Editing a nanobody against holo-ACP synthase

The starting design was a nanobody that sat against a largely helical face of holo-ACP synthase from Archangiaceae, with its CDR3 loop making most of the contact.

Target sequence: MRLVGHGIDIVEVGRIRDLLATSREDFEPAWFTSVEQEAARQHPDPAAFYARRHAAKEAVLKALGTGLTQDIAPIDVEIQAQESGAPVVVLSGGALAVAKQLGIRRWLLSISDTEHLAIASALALQDDS

Starting nanobody: QVQLQESGGGLVQAGGSLRLSCTASGRTFSIKQMGWFRQAPGKDREFVAAITLSGGRTDNAGSVKGRFTISRDNAKNTVYLQMNSLKPEDTAVYYCAASESSYTSFSRAVIYWGQGTQVTVSS

Predicted complex (target, then binder):
Amino acid sequence: MRLVGHGIDIVEVGRIRDLLATSREDFEPAWFTSVEQEAARQHPDPAAFYARRHAAKEAVLKALGTGLTQDIAPIDVEIQAQESGAPVVVLSGGALAVAKQLGIRRWLLSISDTEHLAIASALALQDDS
Amino acid sequence: QVQLQESGGGLVQAGGSLRLSCTASGRTFSIKQMGWFRQAPGKDREFVAAITLSGGRTDNAGSVKGRFTISRDNAKNTVYLQMNSLKPEDTAVYYCAASESSYTSFSRAVIYWGQGTQVTVSS
Repeated sequence: MRLVGHGIDIVEVGRIRDLLATSREDFEPAWFTSVEQEAARQHPDPAAFYARRHAAKEAVLKALGTGLTQDIAPIDVEIQAQESGAPVVVLSGGALAVAKQLGIRRWLLSISDTEHLAIASALALQDDS
Repeated sequence: QVQLQESGGGLVQAGGSLRLSCTASGRTFSIKQMGWFRQAPGKDREFVAAITLSGGRTDNAGSVKGRFTISRDNAKNTVYLQMNSLKPEDTAVYYCAASESSYTSFSRAVIYWGQGTQVTVSS
């Protein structure tokens, strides 16, 4: 396994809470899949839940090295949870296409948070030769 | 909360130039990209140009490449669209837009919109 990308991002929970209060109709569907939205409804603090996903998506996209000119949206990165609670990255659309071009086979994603901040670190890994 | 205020629209003859401005206010440090869309009568809204606020990377729609230049002034929280060699088909309402993502297509991640400014190019 070779490391081919690394991304880190930090998000204020309060900012996400404000977006949900004032701009939900544009923000929520632009950033979160239906799977993520359903999971957020089950969470006691949806803003904190979304802040972790927002940070994770930005970290993953940074690790891909994607930019303005590629057809990639935040919903191309879905963050799921395993039974252990460990986060899992699932790519679709333009993000998946870039990952395939780069030979990315596995992701390592770590998320940490406080009441006020969420931080995520993403590593993109490819097979040797 | 982010608010976007456009200015600089108006009437101009074909071949002329205009400079549009968009000033962001409120929680502006969360904005990662700003840009412009336009909508002509009877047409869908279309992407025109975008700029990342950190690093200054730009993207332009093919139809305006070489004629329109997007730039920024971080001290004023303002982005500019310099429109040169204007054509009648550039006539539209121009909307400022903003995104909180640096690593996605601007058009796929817009969450803030301005009210729009009219640009009319006469022949």

Residues are numbered sequentially along each chain, not by an antibody scheme. In CDR3, E100 and R108 formed salt bridges with the target's R15 and D71, respectively. Between them, S101 met target W31 and E58, Y103 lay against target L61 and K62, and T104 and S105 followed the target loop around I72. From the other CDRs, Q33, T52 and D59 gathered around target L68.

A script chose the edits, applying each set to the running best. All the structures and outcomes here are predictions from a model, and none has been checked in the lab.

The first mutant carried S30->Y in CDR1, where serine only grazed target R15. The modelled interaction got stronger, and this became the running best. The tyrosine rested against R15 and hydrogen-bonded to target E12, although the binder's S101 lost its hydrogen bond to target E58. The longer side chain probably helped by spanning a gap, offering a flat ring to the arginine and a hydroxyl to the glutamate.

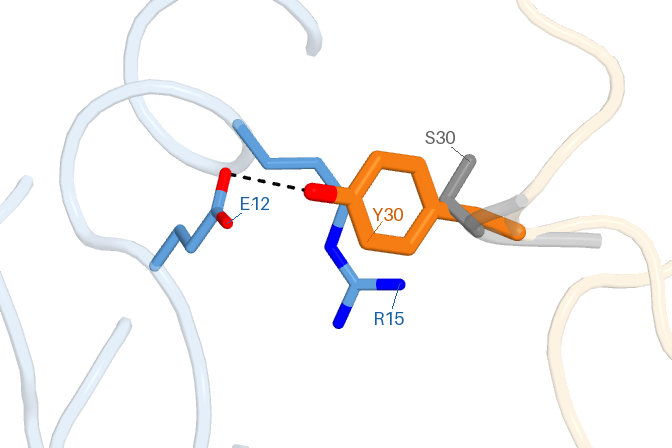
S30->Y beside target E12 and R15, with the old side chain in gray, the new one in orange and target residues in blue. These views use one predicted model apiece and draw its polar contacts as dashes; the discussion ignores those that don't recur across predictions.

Next came S101->P with S105->G. S101 had lain against target W31, while S105 touched target D71 and shared a backbone hydrogen bond with target I72. Computed binding fell sharply, and the pair was dropped. The mutant could not be placed reliably on the target. Proline restricts a backbone and glycine loosens it, so either could have upset the shape of CDR3.

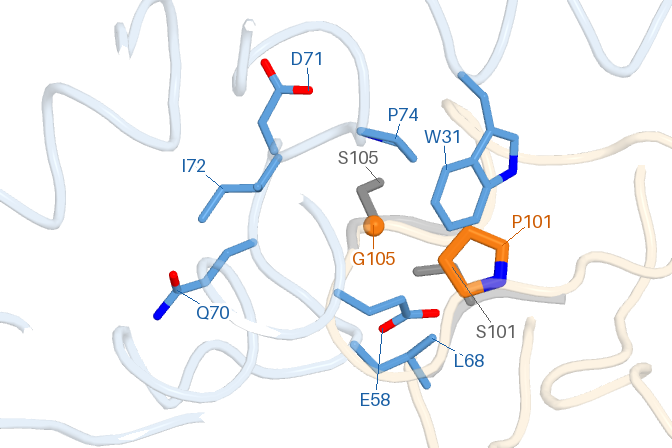
S101->P and S105->G, with target residues including W31, E58, D71 and I72.

Y30->D was paired with Y112->T, replacing the tyrosine on target E12 and R15 and a CDR3 tyrosine that brushed target L19 and S23. This mutant came out behind in the prediction and was set aside. D30 formed a salt bridge with R15 but gave up the bond to E12, and T112 found no lasting contact. An acid may be a poor substitute for a ring so near E12, though the edit at 112 could also have been responsible.

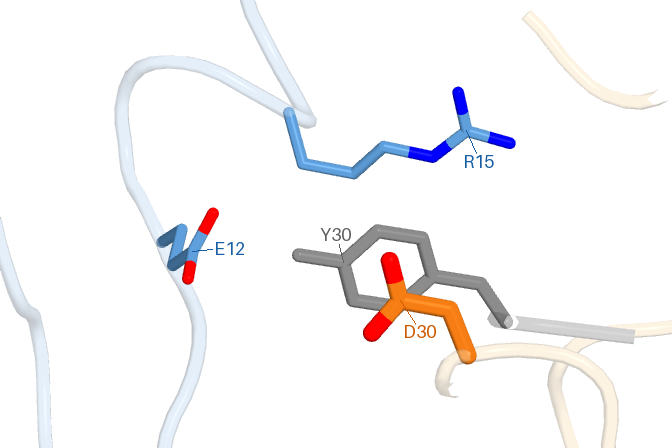
Y30->D next to target E12 and R15.

Another mutant combined Q33->M, at a CDR1 residue leaning on target L68, with S102->A, at a CDR3 residue with no stable partner. The prediction hardly moved, and neither edit was kept. Methionine leaned on L68 as glutamine had, and alanine just reached target T66 and G67. A greasier neighbor for the leucine apparently added little in this pairing.

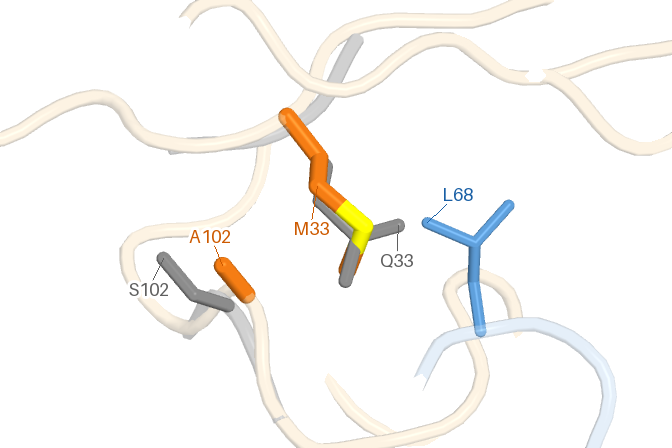
Q33->M and S102->A, shown with target L68.

R27->Y replaced a CDR1 arginine that formed a salt bridge with target D18. Computed binding stayed about level, so the arginine remained. The tyrosine only skimmed target R15, while the binder's S105 and Y112 picked up hydrogen bonds. Those may have offset the loss, or the salt bridge may have been worth little, as is common for charge pairs exposed to water.

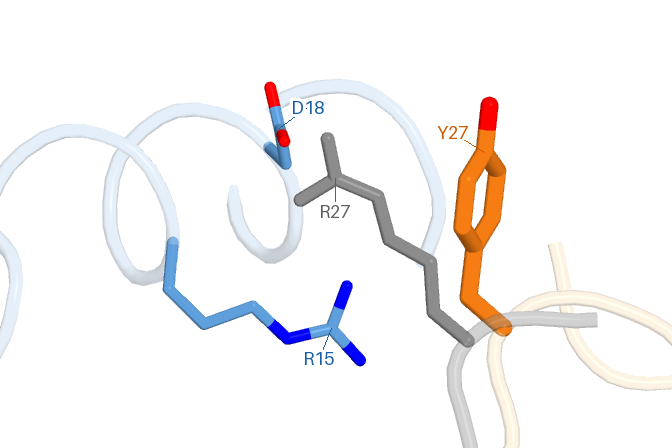
R27->Y near target R15 and D18.

A109->L and V110->W enlarged neighboring CDR3 residues, the first resting on target P74 and the second only just reaching target D26. The calculation disfavored the pair, and it was discarded. Leucine added contact with target W31, but tryptophan found no steady partner and the nanobody shifted. Its Q33 left target L68, its T104 left target I72, and its Y103 lost a backbone hydrogen bond to target T66. The added bulk seems to have cost more in overall fit than it gained locally.

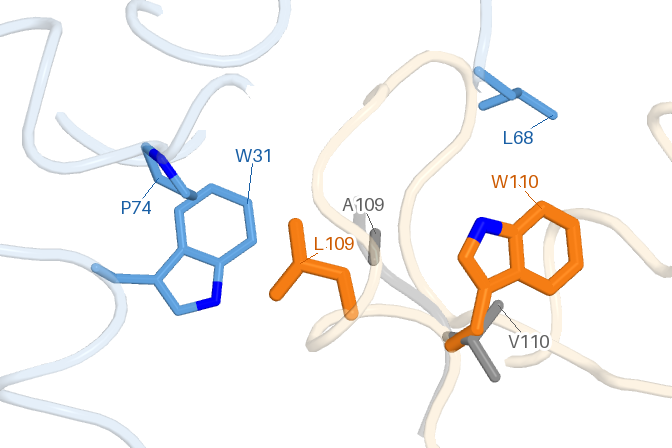
A109->L and V110->W with target W31, L68 and P74, the earlier binder overlaid on the new pose.

T52->I and S101->T came together, at a CDR2 residue against target L68 and the CDR3 serine against target W31. This mutant was predicted to bind more tightly, and both edits joined Y30 in the running best. Each new residue kept the old packing partner, and T101 restored the hydrogen bond to target E58. Isoleucine plausibly suited the nonpolar leucine, while threonine retained a hydroxyl and may have steadied the loop with its branch. Their separate shares are unknown.

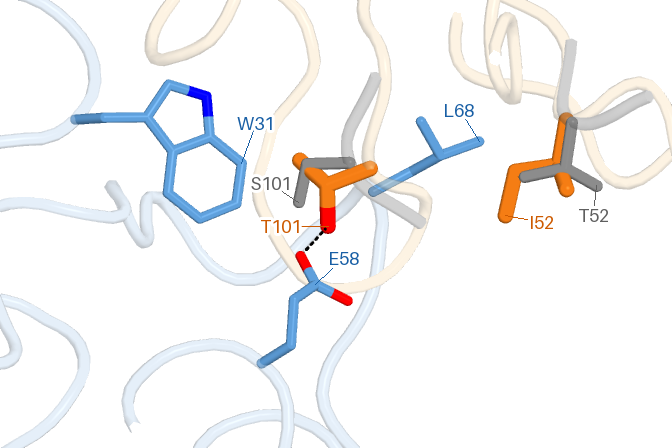
T52->I and S101->T among target W31, E58 and L68.

R57->S shortened a CDR2 arginine that lightly touched target L68 and T69. The modelled interaction was essentially unchanged, and the edit was not adopted. Serine still grazed L68, which suggests that the arginine's length and charge contributed little.

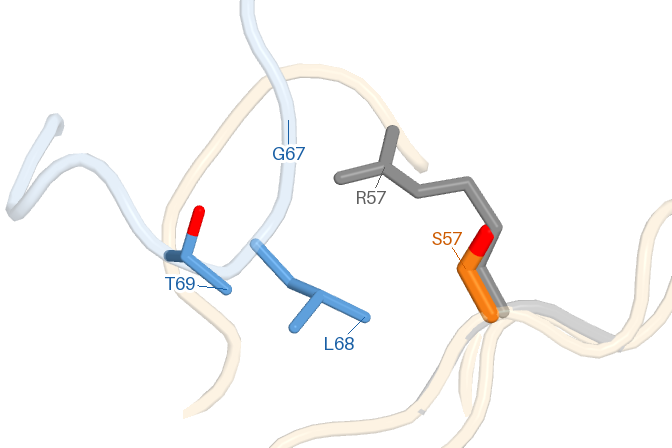
R57->S beside target G67, L68 and T69.

E100->M removed the CDR3 glutamate paired with target R15. The calculation had no real preference, so E100 stayed. Methionine settled against target L19, F27, W31 and H54. Packing into this mostly nonpolar patch probably made up for the missing salt bridge.

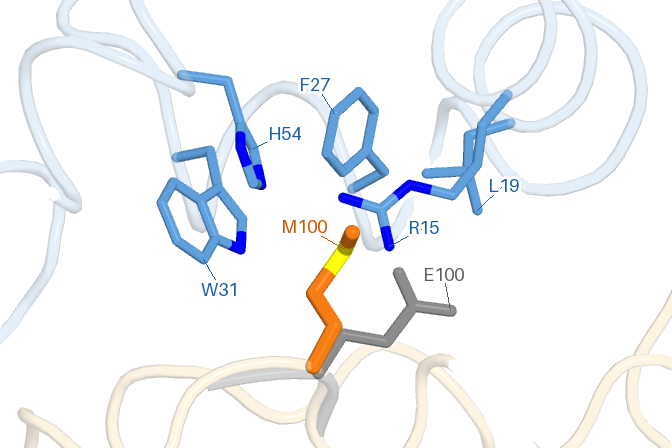
E100->M with target R15, L19, F27, W31 and H54.

With Y103->N, a small amide replaced the tyrosine that lay on target L61 and K62 and made a backbone hydrogen bond to target T66. Predicted binding was much the same, and the running best stood. Asparagine preserved the L61 contact and the backbone bond, and it added a hydrogen bond to target E58 that may have compensated for leaving K62.

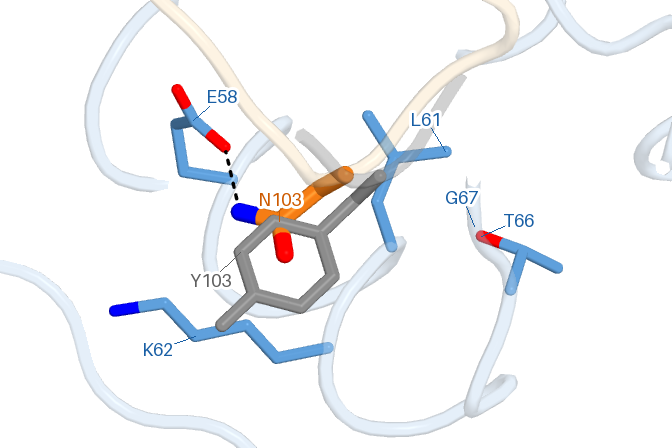
Y103->N with target residues including E58, L61, K62 and T66.

Y112->S trimmed the tyrosine that brushed target L19 and S23. The mutant finished roughly even in the prediction and was not carried forward. Serine made no persistent contact, so the ring's light touch seems to have been dispensable.

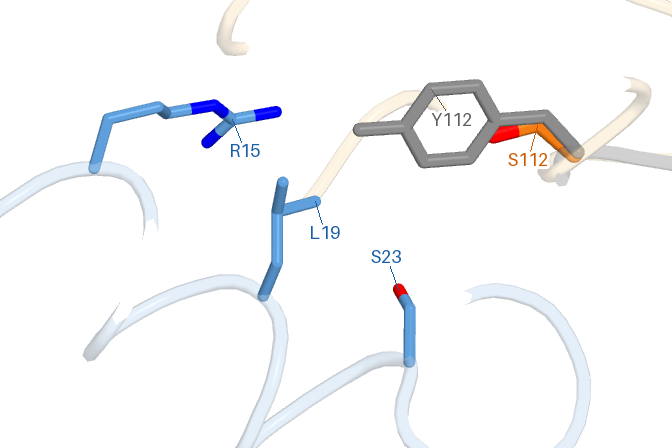
Y112->S near target R15, L19 and S23.

R57->W returned to the arginine at the edge of target L68 and T69. The modelled interaction got weaker, and arginine was retained. Tryptophan held no steady contact with the target. Since serine had been tolerated, the trouble was more likely the bulky, rigid ring than the loss of charge.

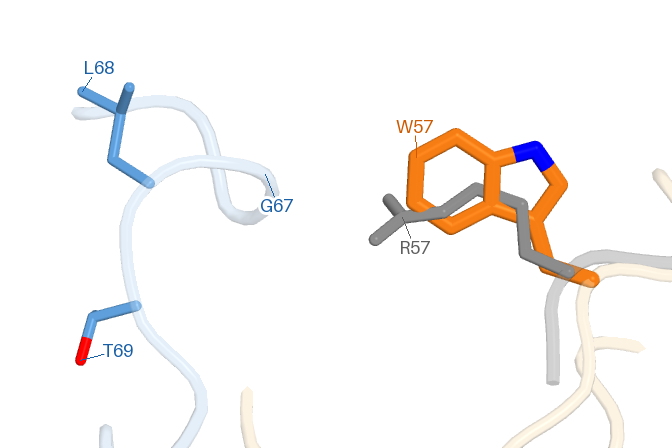
R57->W beside target G67, L68 and T69.

Y103->V was tried with F106->Y, changing the residue on target L61, K62 and T66 and a CDR3 phenylalanine that grazed target L68. The mutant was predicted to bind far more weakly and was rejected. Both new residues kept the old contacts, which leaves the drop unexplained. Valine's branching near the backbone or the added hydroxyl at 106 might have strained the loop.

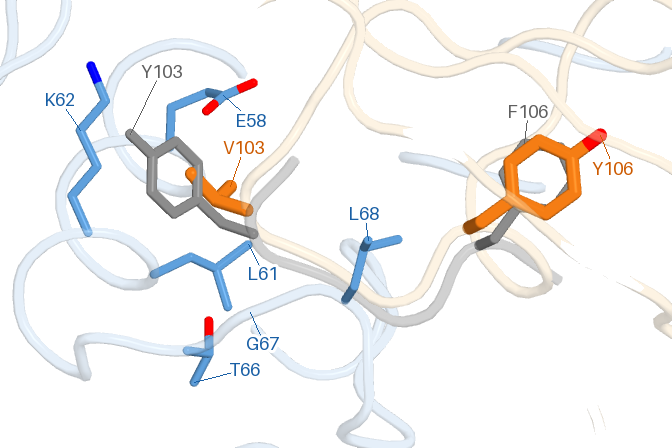
Y103->V and F106->Y, with target residues including L61, K62, T66 and L68.

S99->A and T104->F changed a CDR3 serine with no regular target contact and the threonine lying on target L61, I72, A73 and P74. Computed binding went up, and the running best took both edits. Phenylalanine kept those partners and also reached target W31, K57, E58 and V77, while A99 stayed off the target. Some hydrogen bonding was lost, including that from the binder's Y103 to target T66. Fuller occupation of a largely nonpolar pocket is a plausible reason for the gain, but alanine could have helped by influencing the loop's shape.

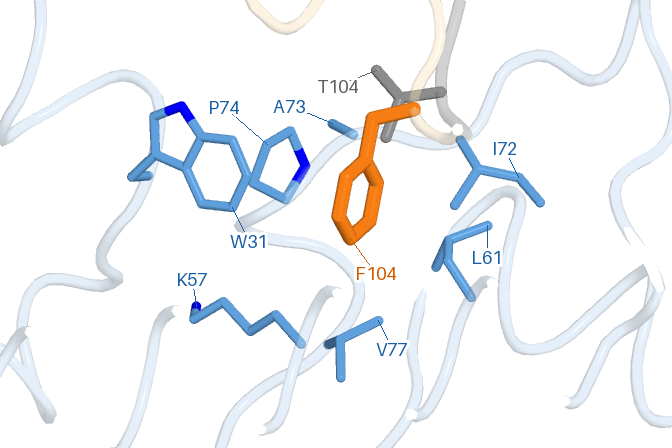
T104->F among target W31, K57, L61, I72, A73, P74 and V77.

F104->G with S107->R took the ring out of that pocket and lengthened a CDR3 serine that had no stable contact. The pair came out behind in the prediction and was not kept. Glycine only skimmed target Q70 and I72, and arginine found no partner. An emptied pocket and a floppier backbone are likely causes, though an effect of the arginine cannot be excluded.

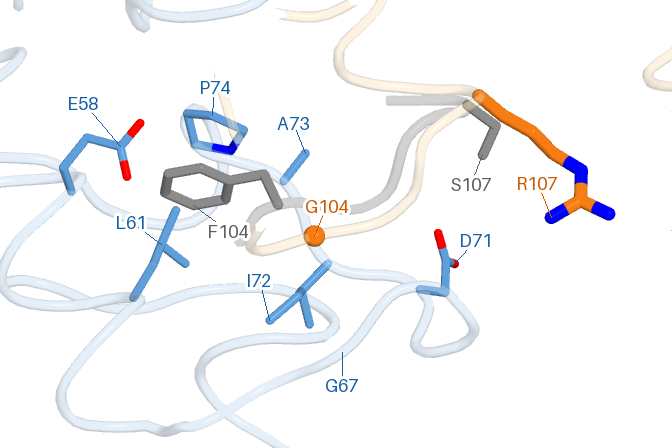
F104->G and S107->R, with target residues including L61, I72, A73 and P74.

Q33->M was then combined with F104->T. By now Q33 had no steady contact, while F104 filled the pocket between target W31, L61 and P74. Computed binding showed no clear change, and the running best stayed in place. M33 rested on target L68, T104 covered less of the pocket, and the binder's hydrogen bonding to target T66 and I72 recovered. These gains may have balanced the loss of the ring, so phenylalanine was not essential in this setting.

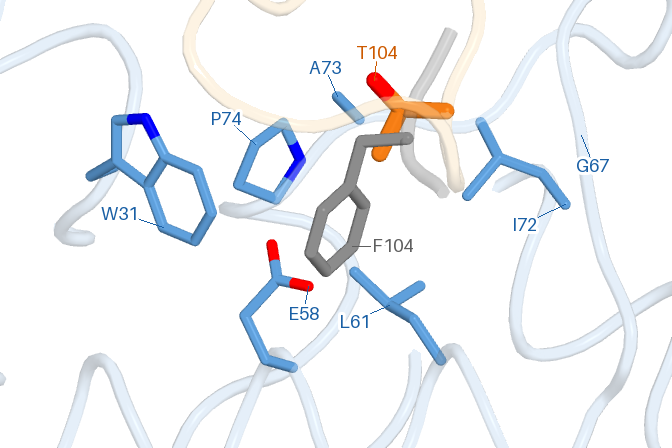
F104->T with target residues including W31, L61, I72, A73 and P74.

The best design overall carried S30->Y, T52->I, S99->A, S101->T and T104->F. It came out far ahead of the start in the prediction, with moderate confidence in the modelled interface.

Final nanobody: QVQLQESGGGLVQAGGSLRLSCTASGRTFYIKQMGWFRQAPGKDREFVAAIILSGGRTDNAGSVKGRFTISRDNAKNTVYLQMNSLKPEDTAVYYCAAAETSYFSFSRAVIYWGQGTQVTVSS

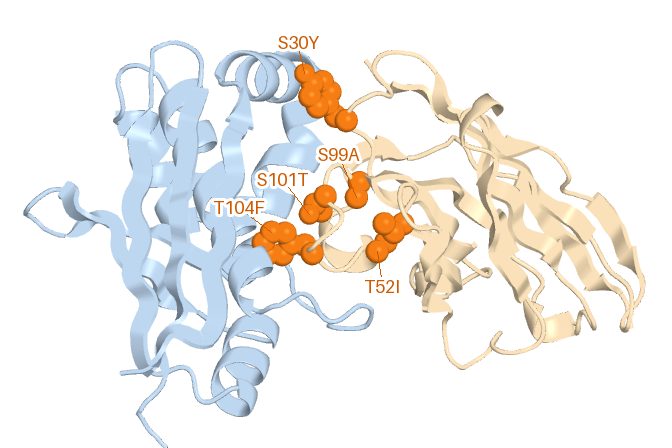
The whole final complex, with the target in pale blue, the binder in pale orange and side chains that differ from the start as orange spheres.

On this target, the predictions favored an interface carried by CDR3 with support from CDR1. The clearest single gain was tyrosine at binder position 30, reaching target E12 and R15. Threonine at 101, touching target W31 and bonding to target E58, was favored together with isoleucine at 52. Position 104 appeared to need a side chain that packs into the target pocket around L61, I72 and P74: phenylalanine did well alongside A99, and threonine matched it when M33 was also present. The binder's S105 backbone bond to target I72 and its R108 salt bridge to target D71 were present in both the starting and final designs.

The calculation left room for glutamate or methionine at binder position 100, tyrosine or asparagine at 103, and serine at 57 or 112. It disfavored tryptophan at 57, added bulk at 109 and 110 together, and aspartate at 30 with threonine at 112, and it strongly disfavored valine at 103 with tyrosine at 106. Both mutants that put glycine or proline into the middle of CDR3 also fell behind, so the predictions seem to favor improving side-chain fit while preserving that loop's shape.